Scientist: What surface of the target does this binder cover?

Colleague: The target is a SLAP domain-containing protein from Oceanobacillus. The binder, a 63-residue helical minibinder, lies across a short helical stretch, a face of strands and the neighboring loops, mostly using its second helix. The structures are computed, and every effect on binding comes from a calculated assessment of the interface, not from an experiment.

Scientist: The target sequence is: MPQTLTFEPSWDKALPEQDRLKIKQTFAQIDHDTSEPSITFTPLWQAKNYKGELLVTVIINNYSEKELTFDQTSIHYIERGQILATHFFTLKTVIIPPKTSMPWAFIFPVKNISQQATFDNGFLRLV

The starting binder is: MEEKFEELIEELIELVKKNGLKPFFYDVIAFYQKFKQSDEEGREEIYYELKDFLDEIREALEQ

This is the structural model for those sequences.
Amino acid sequence: MPQTLTFEPSWDKALPEQDRLKIKQTFAQIDHDTSEPSITFTPLWQAKNYKGELLVTVIINNYSEKELTFDQTSIHYIERGQILATHFFTLKTVIIPPKTSMPWAFIFPVKNISQQATFDNGFLRLV
Amino acid sequence: MEEKFEELIEELIELVKKNGLKPFFYDVIAFYQKFKQSDEEGREEIYYELKDFLDEIREALEQ
Repeated sequence: MPQTLTFEPSWDKALPEQDRLKIKQTFAQIDHDTSEPSITFTPLWQAKNYKGELLVTVIINNYSEKELTFDQTSIHYIERGQILATHFFTLKTVIIPPKTSMPWAFIFPVKNISQQATFDNGFLRLV
Repeated sequence: MEEKFEELIEELIELVKKNGLKPFFYDVIAFYQKFKQSDEEGREEIYYELKDFLDEIREALEQ
């Protein structure tokens, strides 16, 4: 069953065409035939919003045969081998079908962000 | 409250697209995600945060 790229409705509504194309291109370049791990995060962008919160935008890849949900799920934000932010995520409205990829922005509160973070070349890892 | 939020977020989206304010797209996404994940009290707070944010952008665009 081939991997499918889907957009959450609010994302689909808000996303500029150029960014949609970039996400589609990034998805097409991913080697979806990897055997493990069954859940990965492909980095897209990191940015701070007007409140100083860290937005880590990724493609969530669910390679498993089960629906993926996030309930008190601990995620690390990592730069150059260092854990620079950690947060627990409960995403009540997010259910990712089997063999489905979906872009998402994981938002880390200001207080959870190490002062050492440069917001460059960061990625996410499940804890 | 959901209908009021949708009206405001639509206004922000249109301002961002019309004026080429691409960096604010991430704020749009954050507002949507936070609103959908919040209870009723949190949703009201996010609505007023969005309203204030939209007013600030409009003021900035007039300069």

Each round makes substitutions in the template, the best binder so far. The first has F31->H and Q33->W. F31 rests on target Y50, while Q33 hydrogen-bonds to target W11 and the A105 backbone and lies against W104. Would this variant bind less well than the template?

Colleague: Yes, it is predicted to bind less well, so the template stays. No reliable bound arrangement emerges. Histidine is more polar than phenylalanine, and tryptophan is much bulkier than glutamine, so either could be responsible.

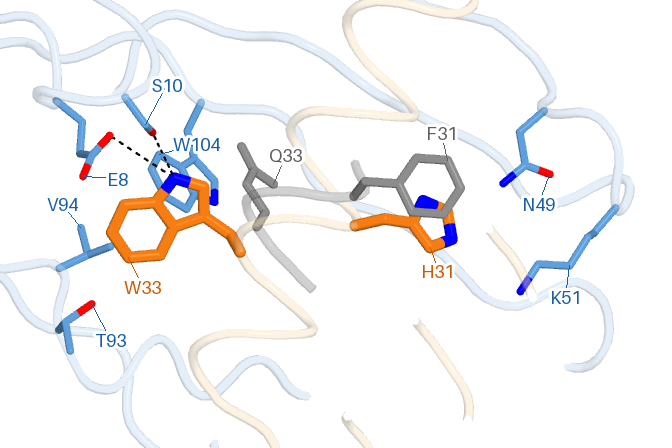
Binder substitutions Q33->W and F31->H near target S10, N49, K51 and W104, with old side chains gray, new ones orange and target residues blue. In every panel, a dashed line is a polar contact in that particular model; the text counts only contacts that most of the models share.

Scientist: Next are Q37->I and E49->W. Q37 touches target L91 and hydrogen-bonds to T93 and the K92 backbone; E49 forms a salt bridge with target K51. Do they improve or worsen binding?

Colleague: Neither; the prediction looks neutral, and the template stays. I37 keeps the L91 contact without the hydrogen bonds, W49 lies against target K51, and binder K36 picks up target E8 and T93. New contacts may offset the lost polar ones.

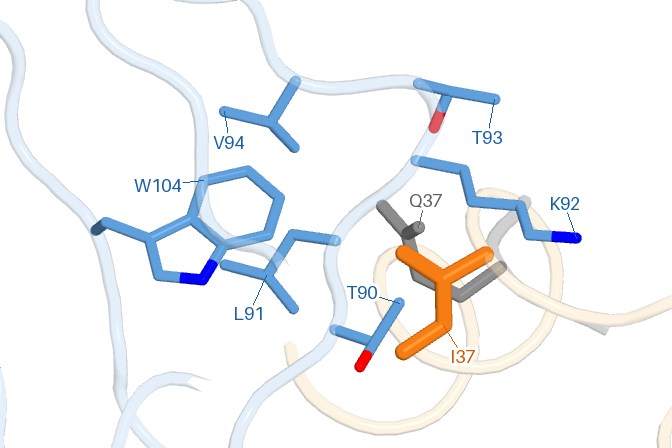
Q37->I beside target L91, K92 and T93.

Scientist: Now I29->F, K36->R and Q37->N. I29 sits against target W11, K36 hydrogen-bonds to target S10, and Q37 meets target L91, K92 and T93. Is the association less stable?

Colleague: Yes, the modelled association is less stable, and the placement is too uncertain to read contacts. Phenylalanine might crowd target W11, but the three effects can't be separated. None is kept.

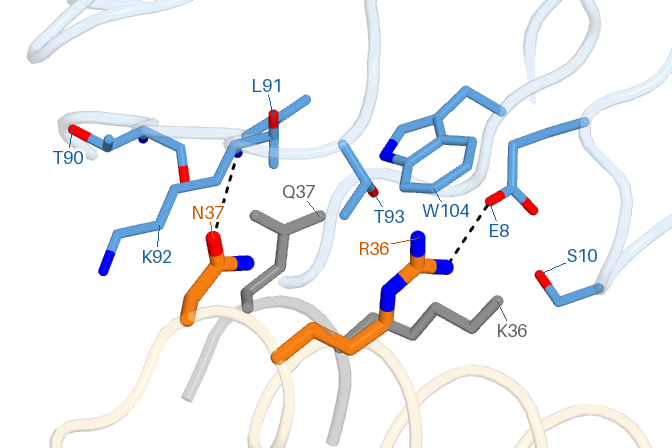
Q37->N and K36->R near target S10, L91, K92 and T93.

Scientist: What do I13->E and F31->H do to affinity? I13 touches target A14, and F31 target Y50.

Colleague: They reduce predicted affinity and are dropped. Again there is no dependable pose. Both put polar groups where nonpolar ones met the target. F31->H recurring casts suspicion on it, though it has company each time.

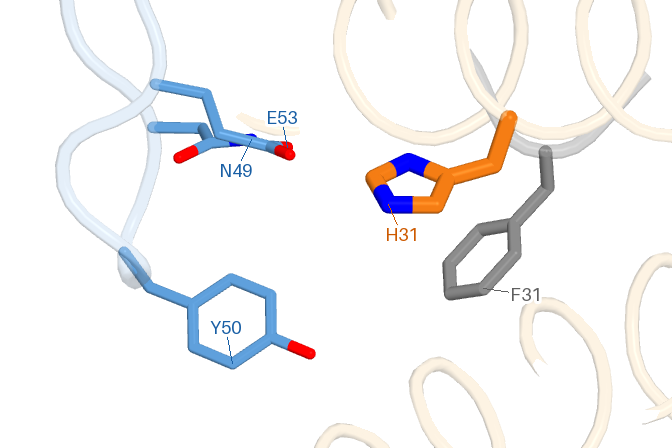
F31->H near target N49, Y50 and E53.

Scientist: Take K17->I, Y32->H and F53->M. K17 has no steady contact, Y32 lies against target S10, and F53 against target Y50. Would this bind less well?

Colleague: Yes, less well in the prediction, so the template holds. The binder's position is unresolved. Shrinking one aromatic ring and removing another may cost packing, but that is conjecture.

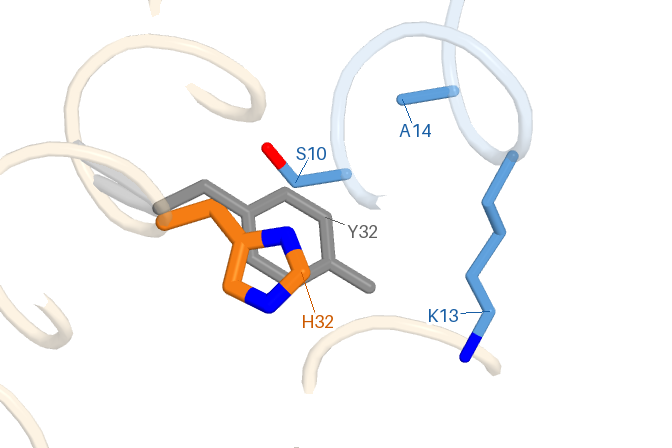
Y32->H near target S10, K13 and A14.

Scientist: Do K36->Y and Q37->N help or hurt? They replace the hydrogen bond to target S10 and the glutamine at target L91, K92 and T93.

Colleague: Neither; computed binding is about level, and they aren't adopted. Y36 only grazes target T93, while N37 keeps L91 and hydrogen-bonds to the K92 and T93 backbone. The shorter amide seems able to do glutamine's job.

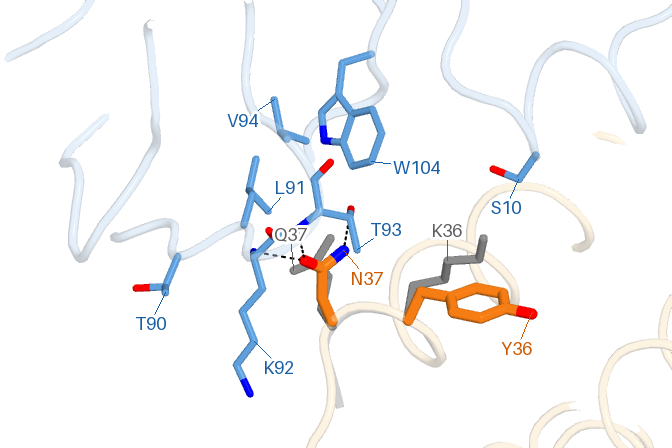
Q37->N and K36->Y near target S10, L91, K92 and T93.

Scientist: Then E10->D and A30->T. E10 lies against target K13 and forms a salt bridge with it; A30 just brushes target L55 and I107. Do they destabilize the association?

Colleague: No, it is predicted to become more stable, and this becomes the template. D10 keeps the salt bridge. T30 hydrogen-bonds to target N49 and fits against N49 and I107. Binder K17 and Y26 gain hydrogen bonds to the target, while Q33 and Q37 each lose one. Threonine's hydroxyl and methyl plausibly suit this half-polar spot, though D10 may contribute.

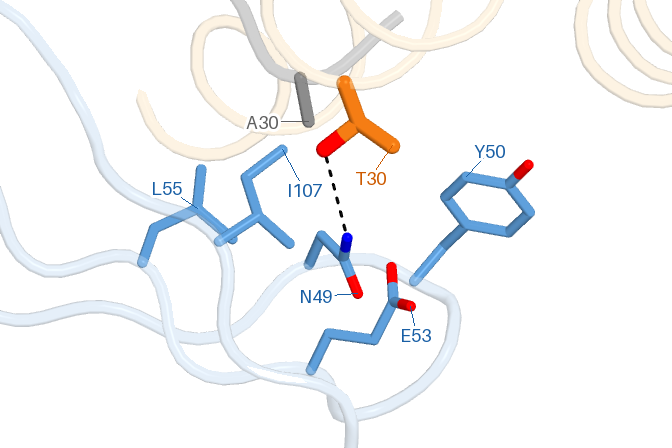
A30->T among target N49, L55 and I107.

Scientist: What happens to affinity with I29->A and E49->Q? I29 rests on target W11. In this template, E49 touches and hydrogen-bonds to target Y50 and pairs with K51.

Colleague: Predicted affinity falls sharply, and both are discarded. A29 leaves target W11 and scarcely reaches L55; Q49 has only a hydrogen bond to target K51. Since the round with E49->W tolerates losing that charge, I suspect mainly the gap left by alanine.

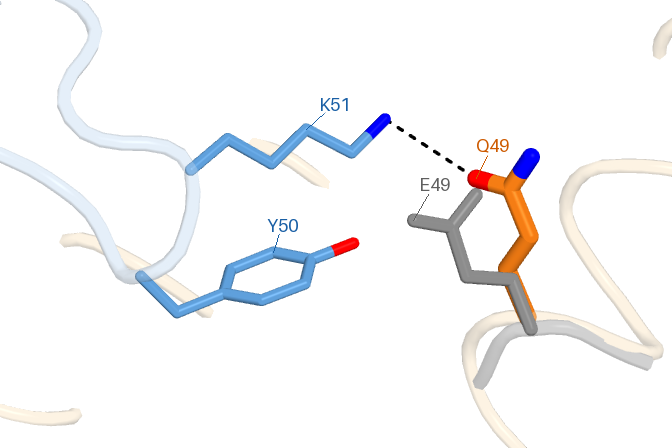
E49->Q beside target Y50 and K51.

Scientist: Next, K22->G and K36->Y. K22 forms a salt bridge with target D19, and K36 now forms one with target E8 while touching T93. Would this bind less well than the template?

Colleague: No, it is expected to bind better, and both carry forward. G22 makes no lasting contact, and Y36 lies against target T93. Two salt bridges disappear, so the contacts don't explain the gain. Exposed charge pairs are often worth little because water competes for them.

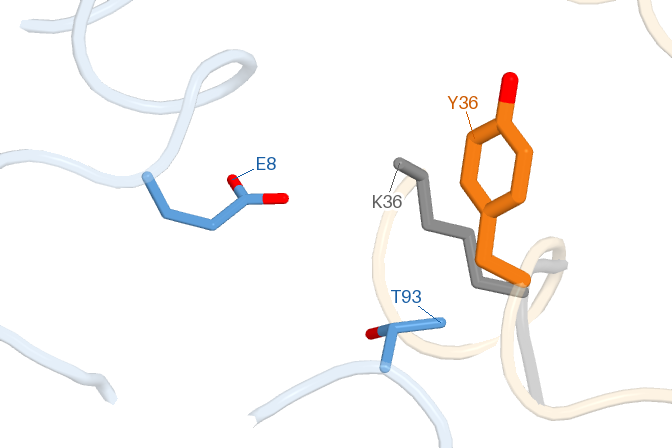
K36->Y near target E8 and T93.

Scientist: Are V28->K and F31->I a gain or a loss? V28 hardly reaches target A14, and F31 sits on target Y50.

Colleague: A predicted loss, so neither stays. K28 meets target A14, but I31 loses Y50. The binder shifts, and its D10 and I13 lose their hold on target K13. Position 31 may need a phenylalanine-like ring, although the long lysine could also displace the binder.

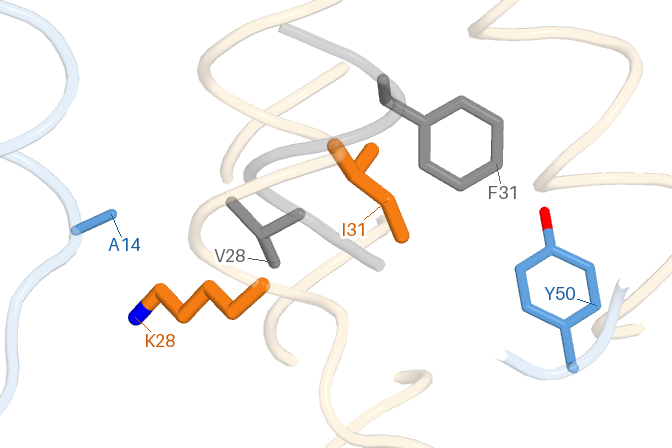
V28->K and F31->I with target A14 and Y50.

Scientist: Consider I29->K and Y36->H, whose current residues contact target W11 and T93, respectively. Is the complex less stable?

Colleague: Yes, less stable as modelled, and the template is unchanged. K29 still lies against target W11 and hydrogen-bonds to its backbone, but H36 only skims target S10, K92 and T93. Binder F25 loses target W11, and I13 loses A14. A charge may disturb this nonpolar cluster, or the smaller ring may be costly.

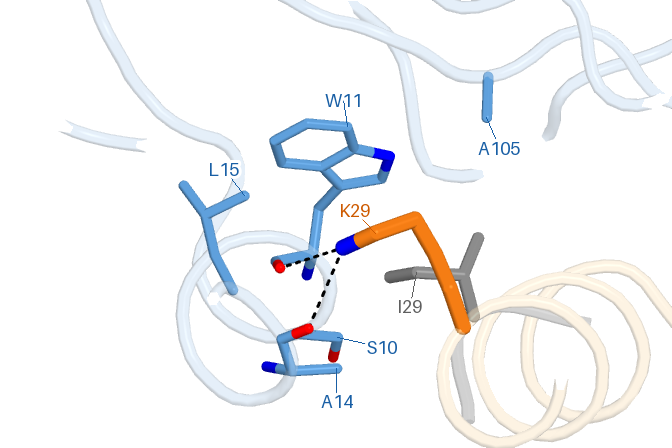
I29->K near target W11, A14 and L15.

Scientist: How do E6->K, D27->M and Y36->Q affect affinity? E6 pairs with target K13, D27 touches target Y50 and hydrogen-bonds to its backbone, and Y36 touches target T93.

Colleague: They greatly reduce computed affinity and are rejected. No trustworthy complex appears. Possibly K6 repels target K13, and methionine can't replace aspartate's hydrogen bond, but no single cause is established.

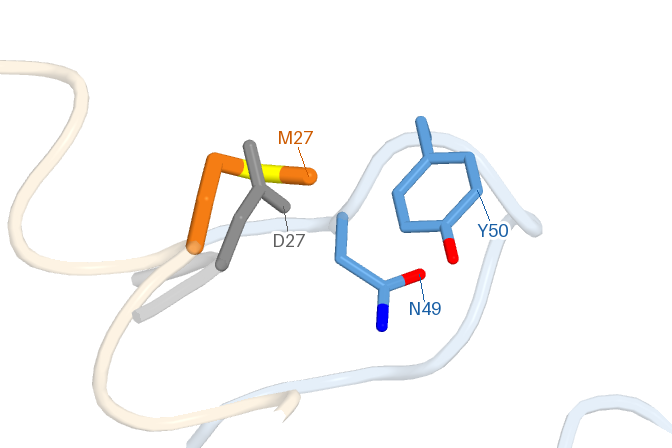
D27->M beside target N49 and Y50.

Scientist: Now Q37->N with A60->K. Q37 touches target L91 and bonds to K92 through its own backbone; A60 has no regular contact. Would this variant bind less well?

Colleague: No, the prediction is better, making it the template. N37 hydrogen-bonds to the backbone of target T90 and K92, and binder I29 gains target L55. K60 makes no steady contact. The short amide may fit that backbone well, but its earlier rounds show no gain, so context or K60 may matter.

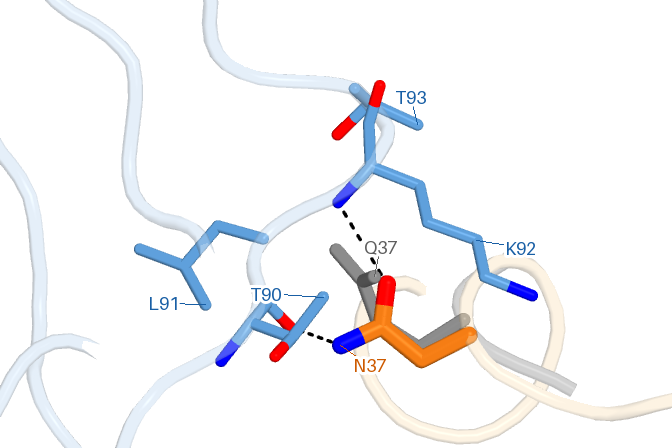
Q37->N beside target T90, L91 and K92.

Scientist: Do F24->L, Y26->Q and S38->G improve or worsen binding? Y26 hydrogen-bonds to target W45 and lies against W45, A47 and L55. The other two have no steady contact.

Colleague: They improve predicted binding, and all enter the template. Q26 keeps target A47 and L55 but loses W45. L24 remains without contact, and G38 just brushes target K92. The contacts offer no clear explanation; glycine might relax the binder's loop.

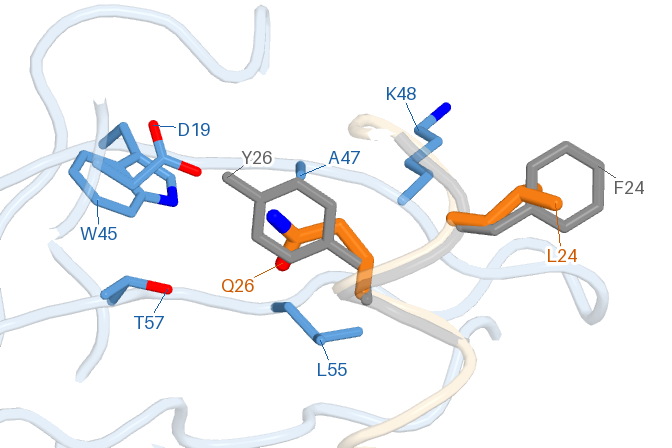
Y26->Q and F24->L near target W45, A47 and L55.

Scientist: Next are E14->D and E49->D. E14 makes no steady contact; E49 hydrogen-bonds to target Y50 and pairs with K51. Do they weaken the association?

Colleague: No, modelled stability is about the same, and the template stays. D14 also lacks contact, D49 barely reaches either target residue, and binder Y36 loses target T93. Those contacts seem dispensable here.

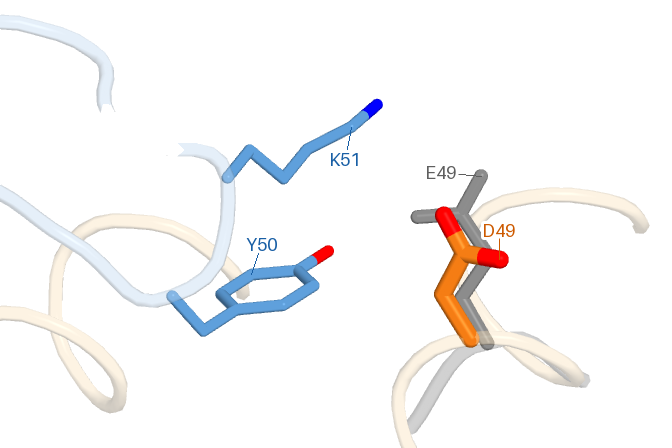
E49->D beside target Y50 and K51.

Scientist: And what does Q26->E with E49->D do to affinity? Q26 touches target A47 and L55, and E49 again meets target Y50 and K51.

Colleague: It leaves predicted affinity about where it is, so neither is kept. E26 retains both contacts and hydrogen-bonds to target W45, while D49 again falls short. Position 26 apparently tolerates an acid, perhaps because tryptophan's ring NH offers a partner.

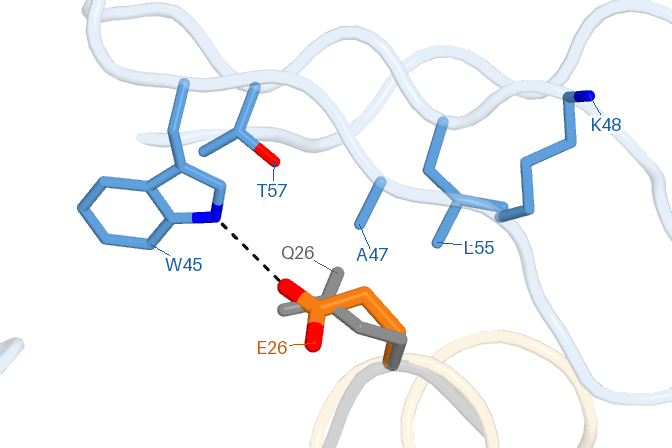
Q26->E near target W45, A47 and L55.

Scientist: Take I13->F, N37->H and E49->R. I13 rests on target K13 and A14, N37 bonds to the target's T90 and K92 backbone, and E49 engages target Y50 and K51. Would this bind less well?

Colleague: Yes, it is expected to, and the template stands. F13 keeps both contacts. H37 hydrogen-bonds to target E8 and T93 and touches V94 and W104, but loses T90. R49 puts a positive charge beside target K51, and binder Q26 and I29 lose target L55. Repulsion and poorer seating may outweigh the new contacts.

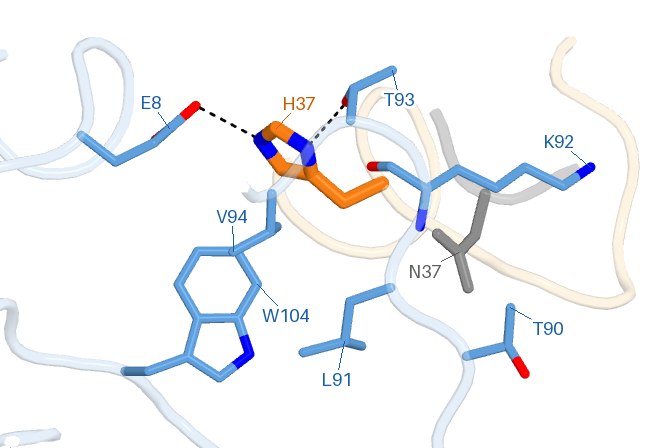
N37->H near target E8, T93, V94 and W104.

Scientist: Which design is best overall?

Colleague: The template carrying E10->D, K22->G, F24->L, Y26->Q, A30->T, K36->Y, Q37->N, S38->G and A60->K. It is predicted to bind far better than the start, with a confidently modelled interface.

Its sequence is: MEEKFEELIDELIELVKKNGLGPLFQDVITFYQKFYNGDEEGREEIYYELKDFLDEIREKLEQ

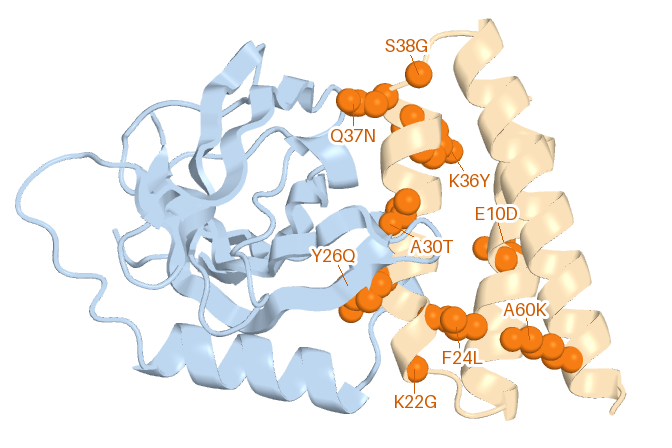
The final complex, with the target pale blue, the binder pale orange and side chains that differ from the start as orange spheres.

Scientist: So what does this target want from a binder?

Colleague: The predictions favor a nonpolar center, with binder F25 and I29 against target W11, I13 against target A14, and F31 and F53 against target Y50. Around it they favor compact polar side chains: D27 at the target's Y50 backbone, T30 between target N49 and I107, Q33 at the target's A105 backbone, and N37 at its T90 and K92 backbone. Acids at binder positions 6 and 10 complement target K13, and Y36 covers target T93. Positions 26 and 49 are more forgiving.

They argue against shrinking, enlarging or charging binder I29, replacing F31, and placing positive charges opposite target K13 or K51. Because every round combines substitutions, these preferences remain inferences.